# Substitutions in a nanobody against a DUF433 domain-containing protein

The nanobody covers a surface of its target, a DUF433 domain-containing protein, formed by helices and their neighbouring loops. This patch mixes nonpolar side chains with a histidine, glutamates and basic residues.

Target sequence: MARRSCYAEAVEETMTDQSLLERITAQAEIMDGKPVVRGTRLTVPFLLGLLAHGATVDEILEEYEGLTREDIQACLLFASRSLEQTSFLPSVREAI

Starting nanobody: EVQLVESGGGLVQAGGSLRLSCVASGITVETSYLAWYRQPPGNERDWVATIFRSRTDYADSVKGRFTVSRDNAKNTLYLQMNSLEPEDTATYYCWDFEHEIWGQGTLVTVSS

A model of the two together, with the target as the first chain:
């Protein structure tokens, strides 16, 4: 394994999954403990729902002043990691 | 407190039209991410239409027949339903994605 320079590792760590996931927080008093973008009441499901219904990232960022592309990326990464921890069964919703 | 109250449902003949209203309090309809859903008798709620600012989107089954709109002065979301079919019979709900709030619903019955 060739030399790995500290420059390459530093660049990779600037945009690491850890740094993105730190943008998402959950506190019981905010949206009943649902994951939100840090410093806001905007939930991960809400922001991803905007994308799912056709809003572009640029439209979302214009509507919610203070949000960044990294916040949206963090929502996507958070959902991806959550799905790795949970079995998805498309028709299970009615079981409750 | 966010509240959504639907109205305007009723009995209508196939081919007819109805306009549903969703009056909101605790949110500003103009800037909110809102949707219409419907629940046919004995079935699950189905998505009908979504609105966010100038963007609207519709389920394939209602495209061209239904139009979502707003009256910002009355803080009200509308669903204009034209060319109604018996398959459109359902209780219609408005939904606030940001706050996760449903209205109480309004019943639409389309008879043939």
């Amino acid at each position: 394994m060739a030399r790995r320079s500290c420059y390459a590792e530093a660049v990779e760590e600037t945009m690491t999954d850890q740094s993105l996931l730190e943008r998402i927080t959950a506190q019981a008093e905010i949206m009943d403990g649902k994951p939100v973008v840090r410093g806001t009441r905007l939930t991960v499901p809400f922001l991803l729902g905007l994308l799912a219904h056709g809003a572009t990232v640029d439209e979302i960022l214009e509507e919610y002043e203070g949000l960044t592309r990294e916040d949206i990326q963090a929502c996507l990464l958070f959902a991806s990691r959550s799905l790795e921890q949970t079995s998805f069964l498309p028709s299970v919703r009615e079981a409750i | 407190e966010v509240q959504l109250v639907e109205s305007g449902g009723g009995l209508v003949q196939a081919g007819g039209s109805l306009r549903l209203s969703c009056v909101a309090s605790g949110i500003t309809v103009e800037t909110s991410y809102l949707a219409w859903y419907r629940q046919p008798p004995g079935n699950e709620r189905d998505w009908v239409a979504t609105i966010f600012r100038s963007r609207t989107d519709y389920a394939d089954s209602v495209k061209g027949r239904f139009t979502v709109s707003r009256d910002n002065a009355k803080n009200t979301l509308y669903l204009q339903m034209n060319s109604l079919e018996p398959e459109d019979t359902a209780t219609y709900y408005c939904w606030d994605f940001e706050h996760e709030i449903w209205g109480q619903g309004t019943l639409v019955t389309v008879s043939s």

All the structures and outcomes below are computational predictions, evaluated at the interface, and none is measured. Residues are numbered sequentially along each chain, not by an antibody scheme.

Initially, binder Tyr33 in CDR1 lies against a target helix, CDR2 meets the stretch from target Leu50 to Glu63, and CDR3 reaches target Lys34, Leu42 and Phe46. Each mutant is built on and compared with the current lead, the best design so far.

## His99Tyr

If His99Tyr is applied to the binder, predicted binding stays about flat. This CDR3 histidine only grazes target Met31. Tyrosine also brushes target Arg41, but such glancing contact seems to add little, and it is not kept.

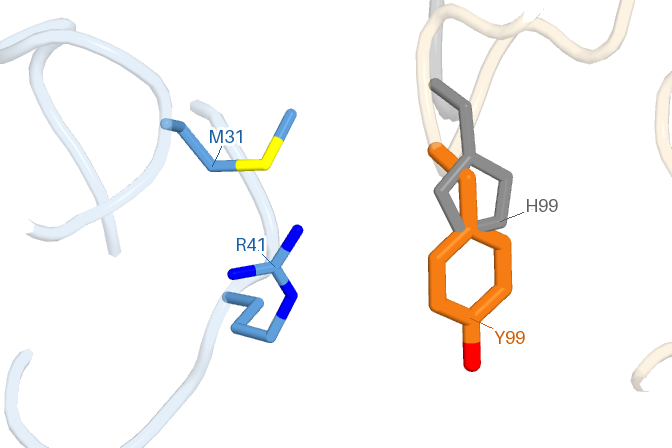
His99Tyr beside target Met31 and Arg41, with the old side chain gray, the new one orange and target residues blue. In every panel, a dashed line is a polar contact in that particular model; the text goes by what most predictions agree on, which may be fewer bonds.

## Glu98Leu

In this model, Glu98Leu appears to leave the binder worse at binding the target. The CDR3 glutamate rests against target Leu42 and Phe46, nonpolar neighbours that might suit leucine. However, the mutant cannot be placed reliably, so contacts do not explain the loss.

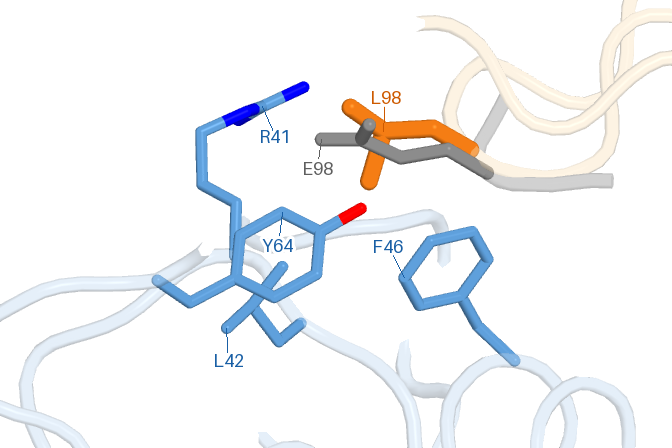
Glu98Leu near target Arg41, Leu42, Phe46 and Tyr64.

## Phe52Tyr/Phe97Tyr/Glu98Asp/Glu100Asp

For Phe52Tyr/Phe97Tyr/Glu98Asp/Glu100Asp, the predicted verdict is an impaired binder, with an uncertain pose. Hydroxyls are added where binder Phe52 meets target Leu50 and Ala55 and where binder Phe97 meets target Phe46. Both acids shorten, including Glu100, the salt-bridge partner of target Lys34. Any of these could be responsible, and the starting design remains the current lead.

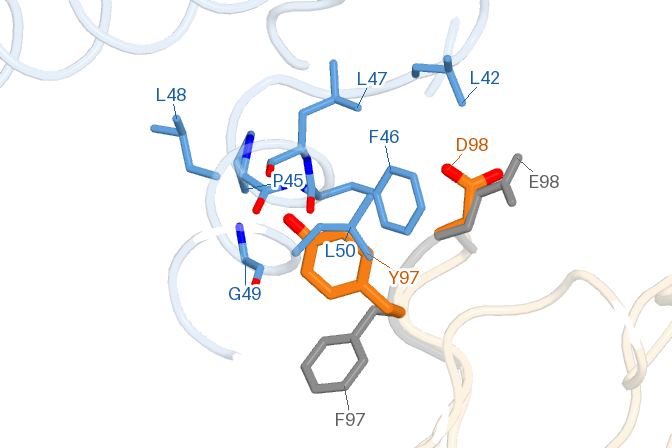
Phe97Tyr and Glu98Asp, laid onto the earlier design's pose, near target Leu42 and Pro45 through Leu50.

## Tyr33Phe/Phe52Trp/Asp57Trp/His99Tyr

With Tyr33Phe/Phe52Trp/Asp57Trp/His99Tyr applied, binding is expected to go up, and this mutant becomes the current lead.

In CDR2, the larger ring of Trp52 keeps target Leu50 and Ala55 and extends to Glu59, Ile60, Glu63 and Tyr64, forming a hydrogen bond with that tyrosine. Binder Asp57 scarcely reaches target His53, whereas Trp57 lies against it and hydrogen-bonds to its backbone. Binder Phe33 retains the packing against target Phe46, Gly49, Leu50 and His53 but gives up hydrogen bonds to the Gly49 backbone and His53. That histidine now bonds to binder Thr50.

The broader tryptophan contacts plausibly drive the gain, although this mutant isolates no single substitution.

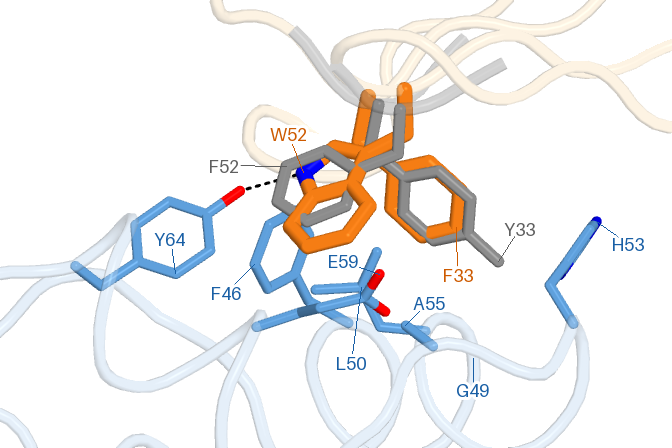
Phe52Trp and Tyr33Phe with target Phe46, Gly49, Leu50, His53, Ala55, Glu59 and Tyr64.

## Trp52Arg/Arg53Lys/Trp57Asp/Glu100Thr

As modelled, Trp52Arg/Arg53Lys/Trp57Asp/Glu100Thr leaves the binder far worse at binding, without a dependable pose. Both new tryptophans disappear, along with the arginine that pairs with target Glu62 and Glu63 and the acid that pairs with target Lys34. Their separate costs cannot be told apart.

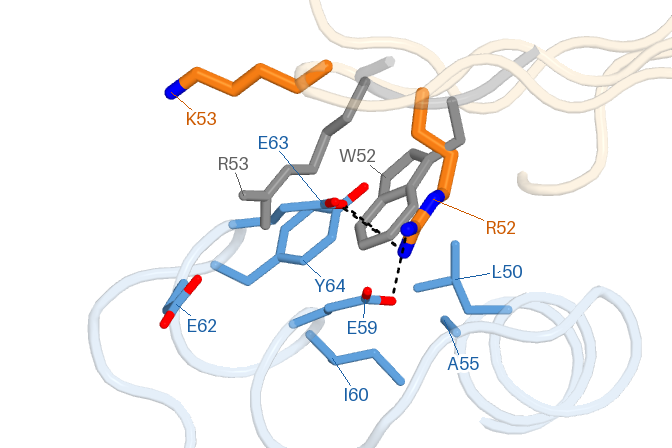
Trp52Arg and Arg53Lys near target Leu50, Glu59, Glu62, Glu63 and Tyr64.

## Phe33Leu

The computed verdict on Phe33Leu is an impaired binder. Leucine still touches target Phe46, Gly49 and Leu50 but misses His53. Binder Trp52 and Arg53 also lose contacts with target Glu59, and Arg53 its salt bridge to target Glu62, suggesting that the ring helps seat CDR2.

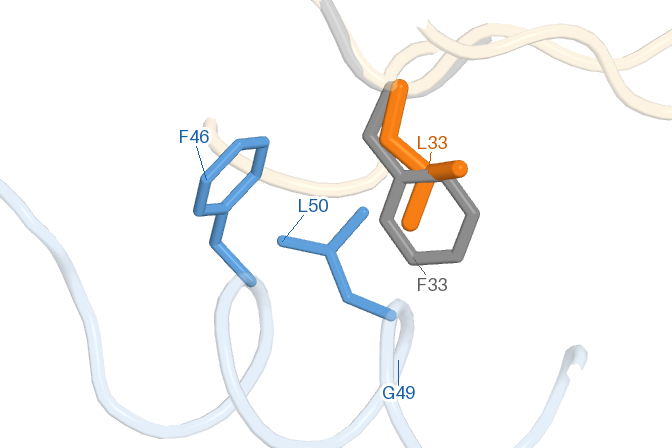
Phe33Leu, with the old binder laid onto the new pose, beside target Phe46, Gly49 and Leu50.

## Arg55Tyr

If Arg55Tyr is applied, predicted binding falls sharply. This CDR2 arginine forms a salt bridge with target Glu59, which neutral tyrosine cannot reproduce. No reliable pose emerges, so the charge pair may be an important anchor.

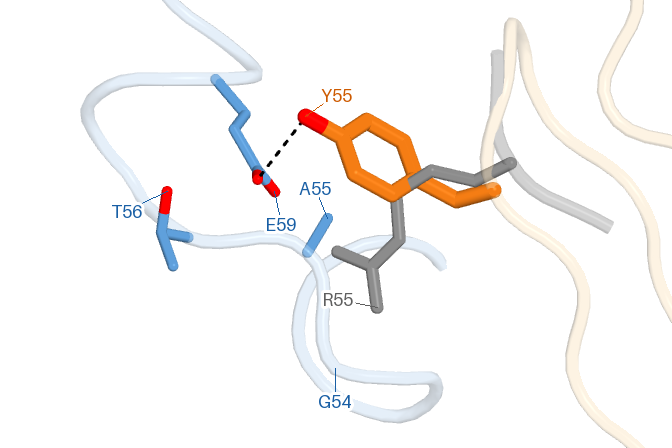
Arg55Tyr beside target Gly54, Ala55, Thr56 and Glu59.

## Phe97Ala

In this model, Phe97Ala appears to weaken binding. The CDR3 ring leans on target Phe46, and a methyl group probably cannot replace that aromatic contact, though the mutant's placement is uncertain.

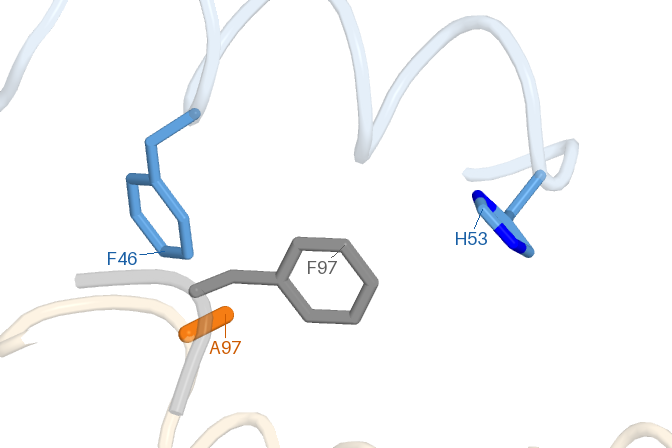
Phe97Ala beside target Phe46 and His53.

## Arg53Phe

For Arg53Phe, the predicted verdict is an improved binder, which becomes the current lead. The CDR2 arginine forms salt bridges with target Glu62 and Glu63 and a hydrogen bond to the Glu59 backbone. Phenylalanine instead lies against target Glu63 and Tyr64, while binder Arg55 picks up a salt bridge to that glutamate. Charged groups must shed water to pair, so ring packing may be the better bargain here, especially with a neighbour supplying the charge.

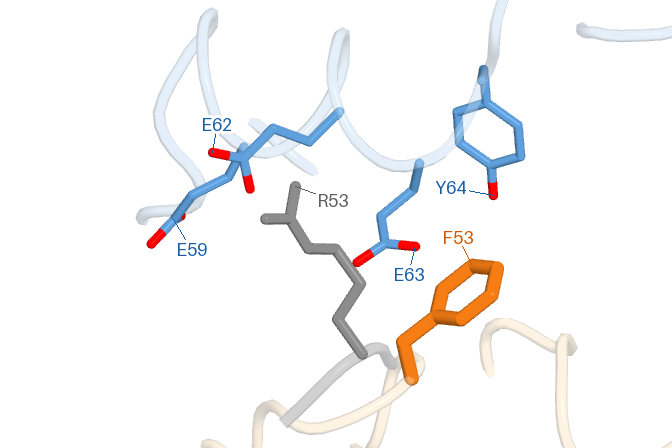
Arg53Phe with target Glu59, Glu62, Glu63 and Tyr64.

## Phe33Met

With Phe33Met applied, binding is expected to go down. Methionine reaches target Phe46, Leu50 and His53 but loses Gly49. A flexible chain probably covers the helix at this glycine less well than a flat ring.

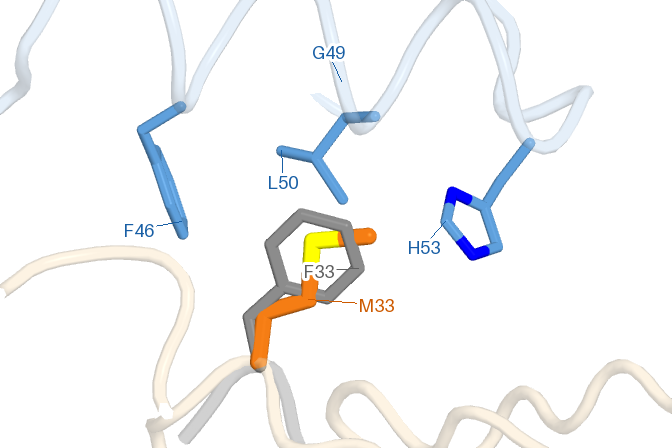
Phe33Met against target Phe46, Gly49, Leu50 and His53.

## Phe33Glu/Thr50Asp/Phe53Lys/Phe97Tyr

As modelled, Phe33Glu/Thr50Asp/Phe53Lys/Phe97Tyr leaves the binder much poorer at binding, with no trustworthy pose. Acids replace the binder residues that cover target Phe46, Leu50 and His53, and lysine replaces the ring beside target Tyr64. Burying charge is a likely cost, but no substitution is tested alone.

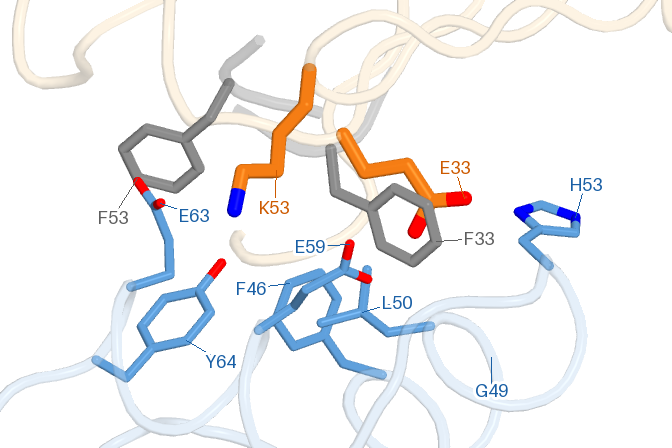
Phe33Glu and Phe53Lys near target Phe46, Leu50, His53, Glu63 and Tyr64.

## Trp52His

The computed verdict on Trp52His is a severely impaired binder. Tryptophan spans target Leu50, Glu59, Ile60, Glu63 and Tyr64. The smaller, more polar histidine presumably cannot fill that space, and the mutant finds no convincing placement.

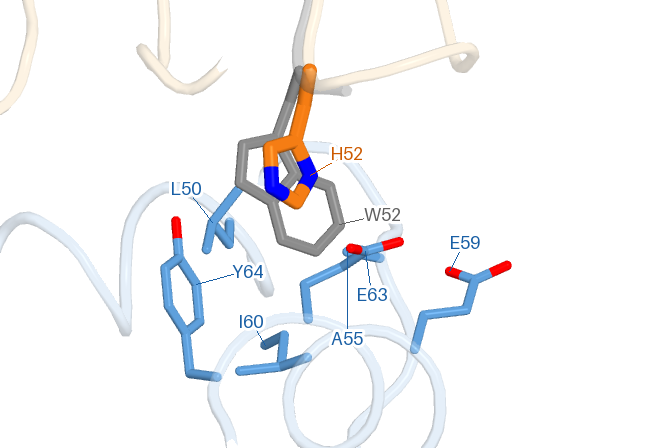
Trp52His, laid onto the earlier design's pose, among target Leu50, Ala55, Glu59, Ile60, Glu63 and Tyr64.

## Phe53Asn

If Phe53Asn is applied, predicted binding drops. Asparagine hydrogen-bonds to target Glu63 but loses the packing against it and Tyr64. Binder Arg55 also loses its packing with target Glu59 and its salt bridge to Glu63. The new bond apparently does not repay these losses.

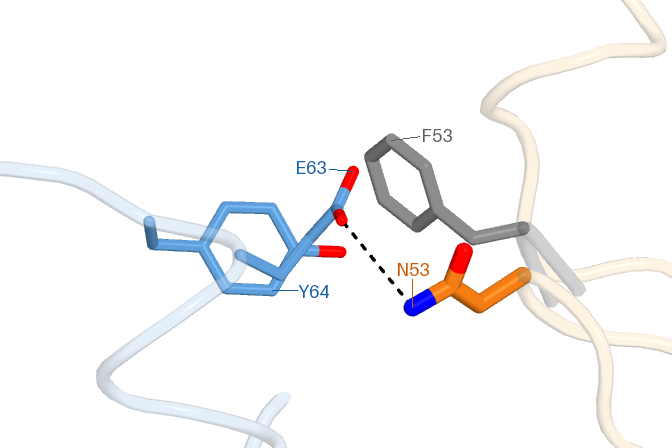
Phe53Asn beside target Glu63 and Tyr64.

## Phe33Trp

In this model, Phe33Trp appears to make binding far worse. Tryptophan touches the same target residues as phenylalanine, yet binder Thr50 loses its hold on target His53, and binder Trp57 its hydrogen bond to that residue's backbone. The larger ring seems to crowd its neighbours.

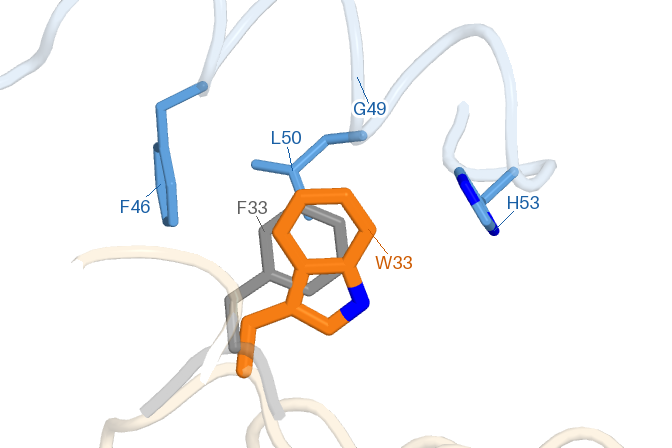
Phe33Trp against target Phe46, Gly49, Leu50 and His53.

## Phe33Tyr/Thr50Gly/Phe97Ser/Glu98Gln

For Phe33Tyr/Thr50Gly/Phe97Ser/Glu98Gln, the predicted verdict is a greatly impaired binder whose pose is unresolved. Each replaced residue contacts target Phe46, His53 or both. The starting design accommodates Tyr33, so stripping binder Thr50 and Phe97 is a likelier cause, though an unproven one.

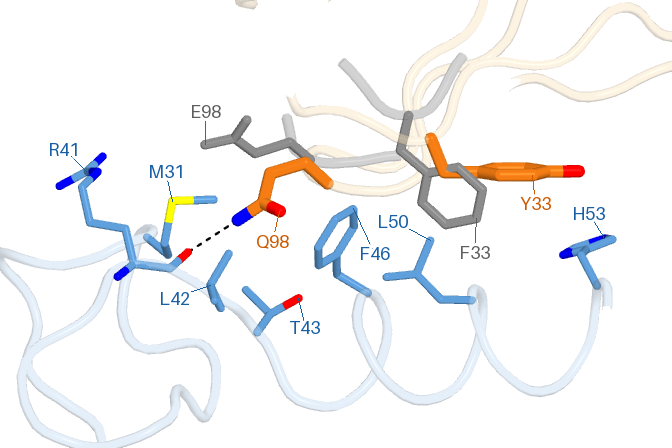
Phe33Tyr and Glu98Gln near target Met31, Leu42, Phe46, Leu50 and His53.

## Trp57Gly

With Trp57Gly applied, binding is expected to fall steeply. Tryptophan covers target His53 and Ala55 and bonds to the His53 backbone, while glycine makes no lasting contact. Binder Arg55 gains contacts with target Gly54 and Ala55 but loses its salt bridge to Glu63, an adjustment that seems unable to replace the ring.

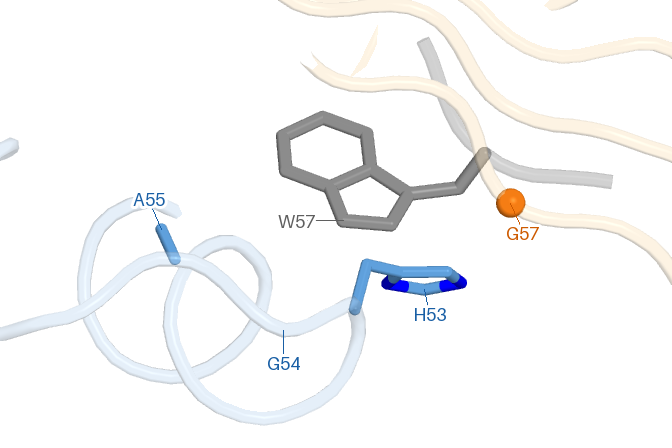
Trp57Gly beside target His53, Gly54 and Ala55.

## Glu98Leu on the current lead

As modelled, Glu98Leu now leaves the binder better at binding, and it is carried forward. Glutamate here touches only target Phe46, whereas leucine also reaches Met31. This nonpolar contact apparently outweighs the loss of the salt bridge between binder Arg55 and target Glu63.

The same substitution is predicted to harm the starting design. The intervening substitutions may have changed how CDR3 sits, so an outcome in one background need not transfer to another.

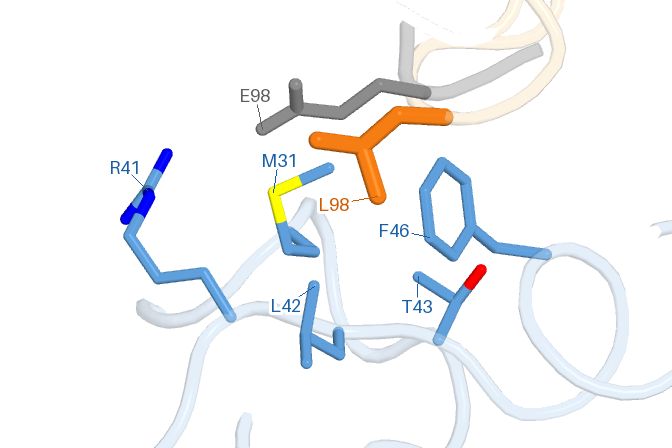
Glu98Leu near target Met31, Arg41, Leu42, Thr43 and Phe46.

## Trp52Phe/Phe53Lys/Trp57Asp/Phe97Asp

The computed verdict on Trp52Phe/Phe53Lys/Trp57Asp/Phe97Asp is a severely impaired binder, lacking a reliable pose. The ring spanning target Leu50 to Tyr64 shrinks, and charges replace rings against target His53 and Tyr64. Their combined loss of packing probably explains the result.

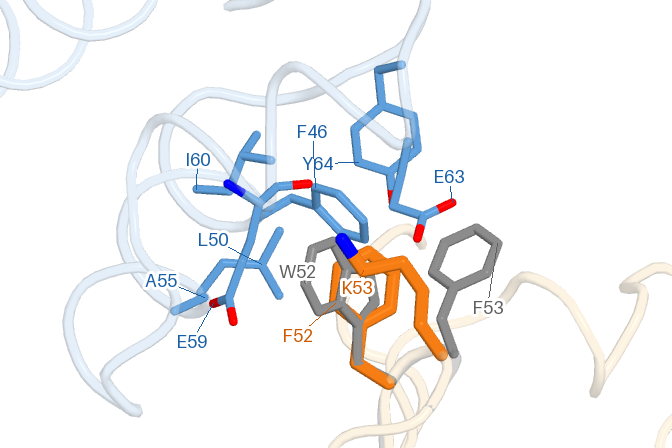
Trp52Phe and Phe53Lys, laid onto the earlier design's pose, near target Leu50, Glu59, Ile60, Glu63 and Tyr64.

## Tyr33Phe/Phe52Trp/Arg53Phe/Asp57Trp/Glu98Leu/His99Tyr

The best design overall combines these retained substitutions. It is predicted to bind far better than the start, and its interface is modelled with confidence.

Final nanobody: EVQLVESGGGLVQAGGSLRLSCVASGITVETSFLAWYRQPPGNERDWVATIWFSRTWYADSVKGRFTVSRDNAKNTLYLQMNSLEPEDTATYYCWDFLYEIWGQGTLVTVSS

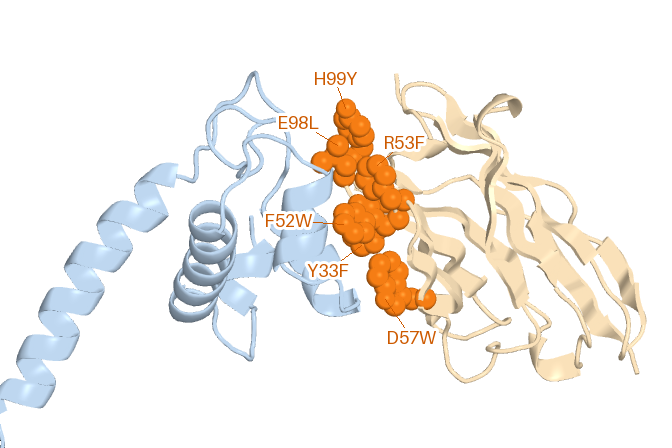
The final complex, with the target pale blue, the binder pale orange and side chains that differ from the start as orange spheres.

## What this target wants from a binder

The predictions favor an aromatic core with a particular ring at each site. Binder position 33 suits phenylalanine over target Phe46, Gly49, Leu50 and His53, while leucine, methionine and tryptophan all fare worse. In CDR2, Trp52 spans target Leu50 to Tyr64, and binder Phe53 adds packing against target Glu63 and Tyr64. Binder Trp57, Thr50 and Phe97 gather around target His53.

Around this core, the predictions favor binder Arg55 opposite target Glu59 and, once the other substitutions are present, binder Leu98 against target Met31 and Phe46. Binder Glu100 pairs with target Lys34 but is never varied alone, and binder Tyr99 makes little difference when tested singly.

The changes to avoid are shrinking the core rings, replacing them with polar or charged groups, enlarging binder Phe33 to tryptophan, and removing the charge of binder Arg55.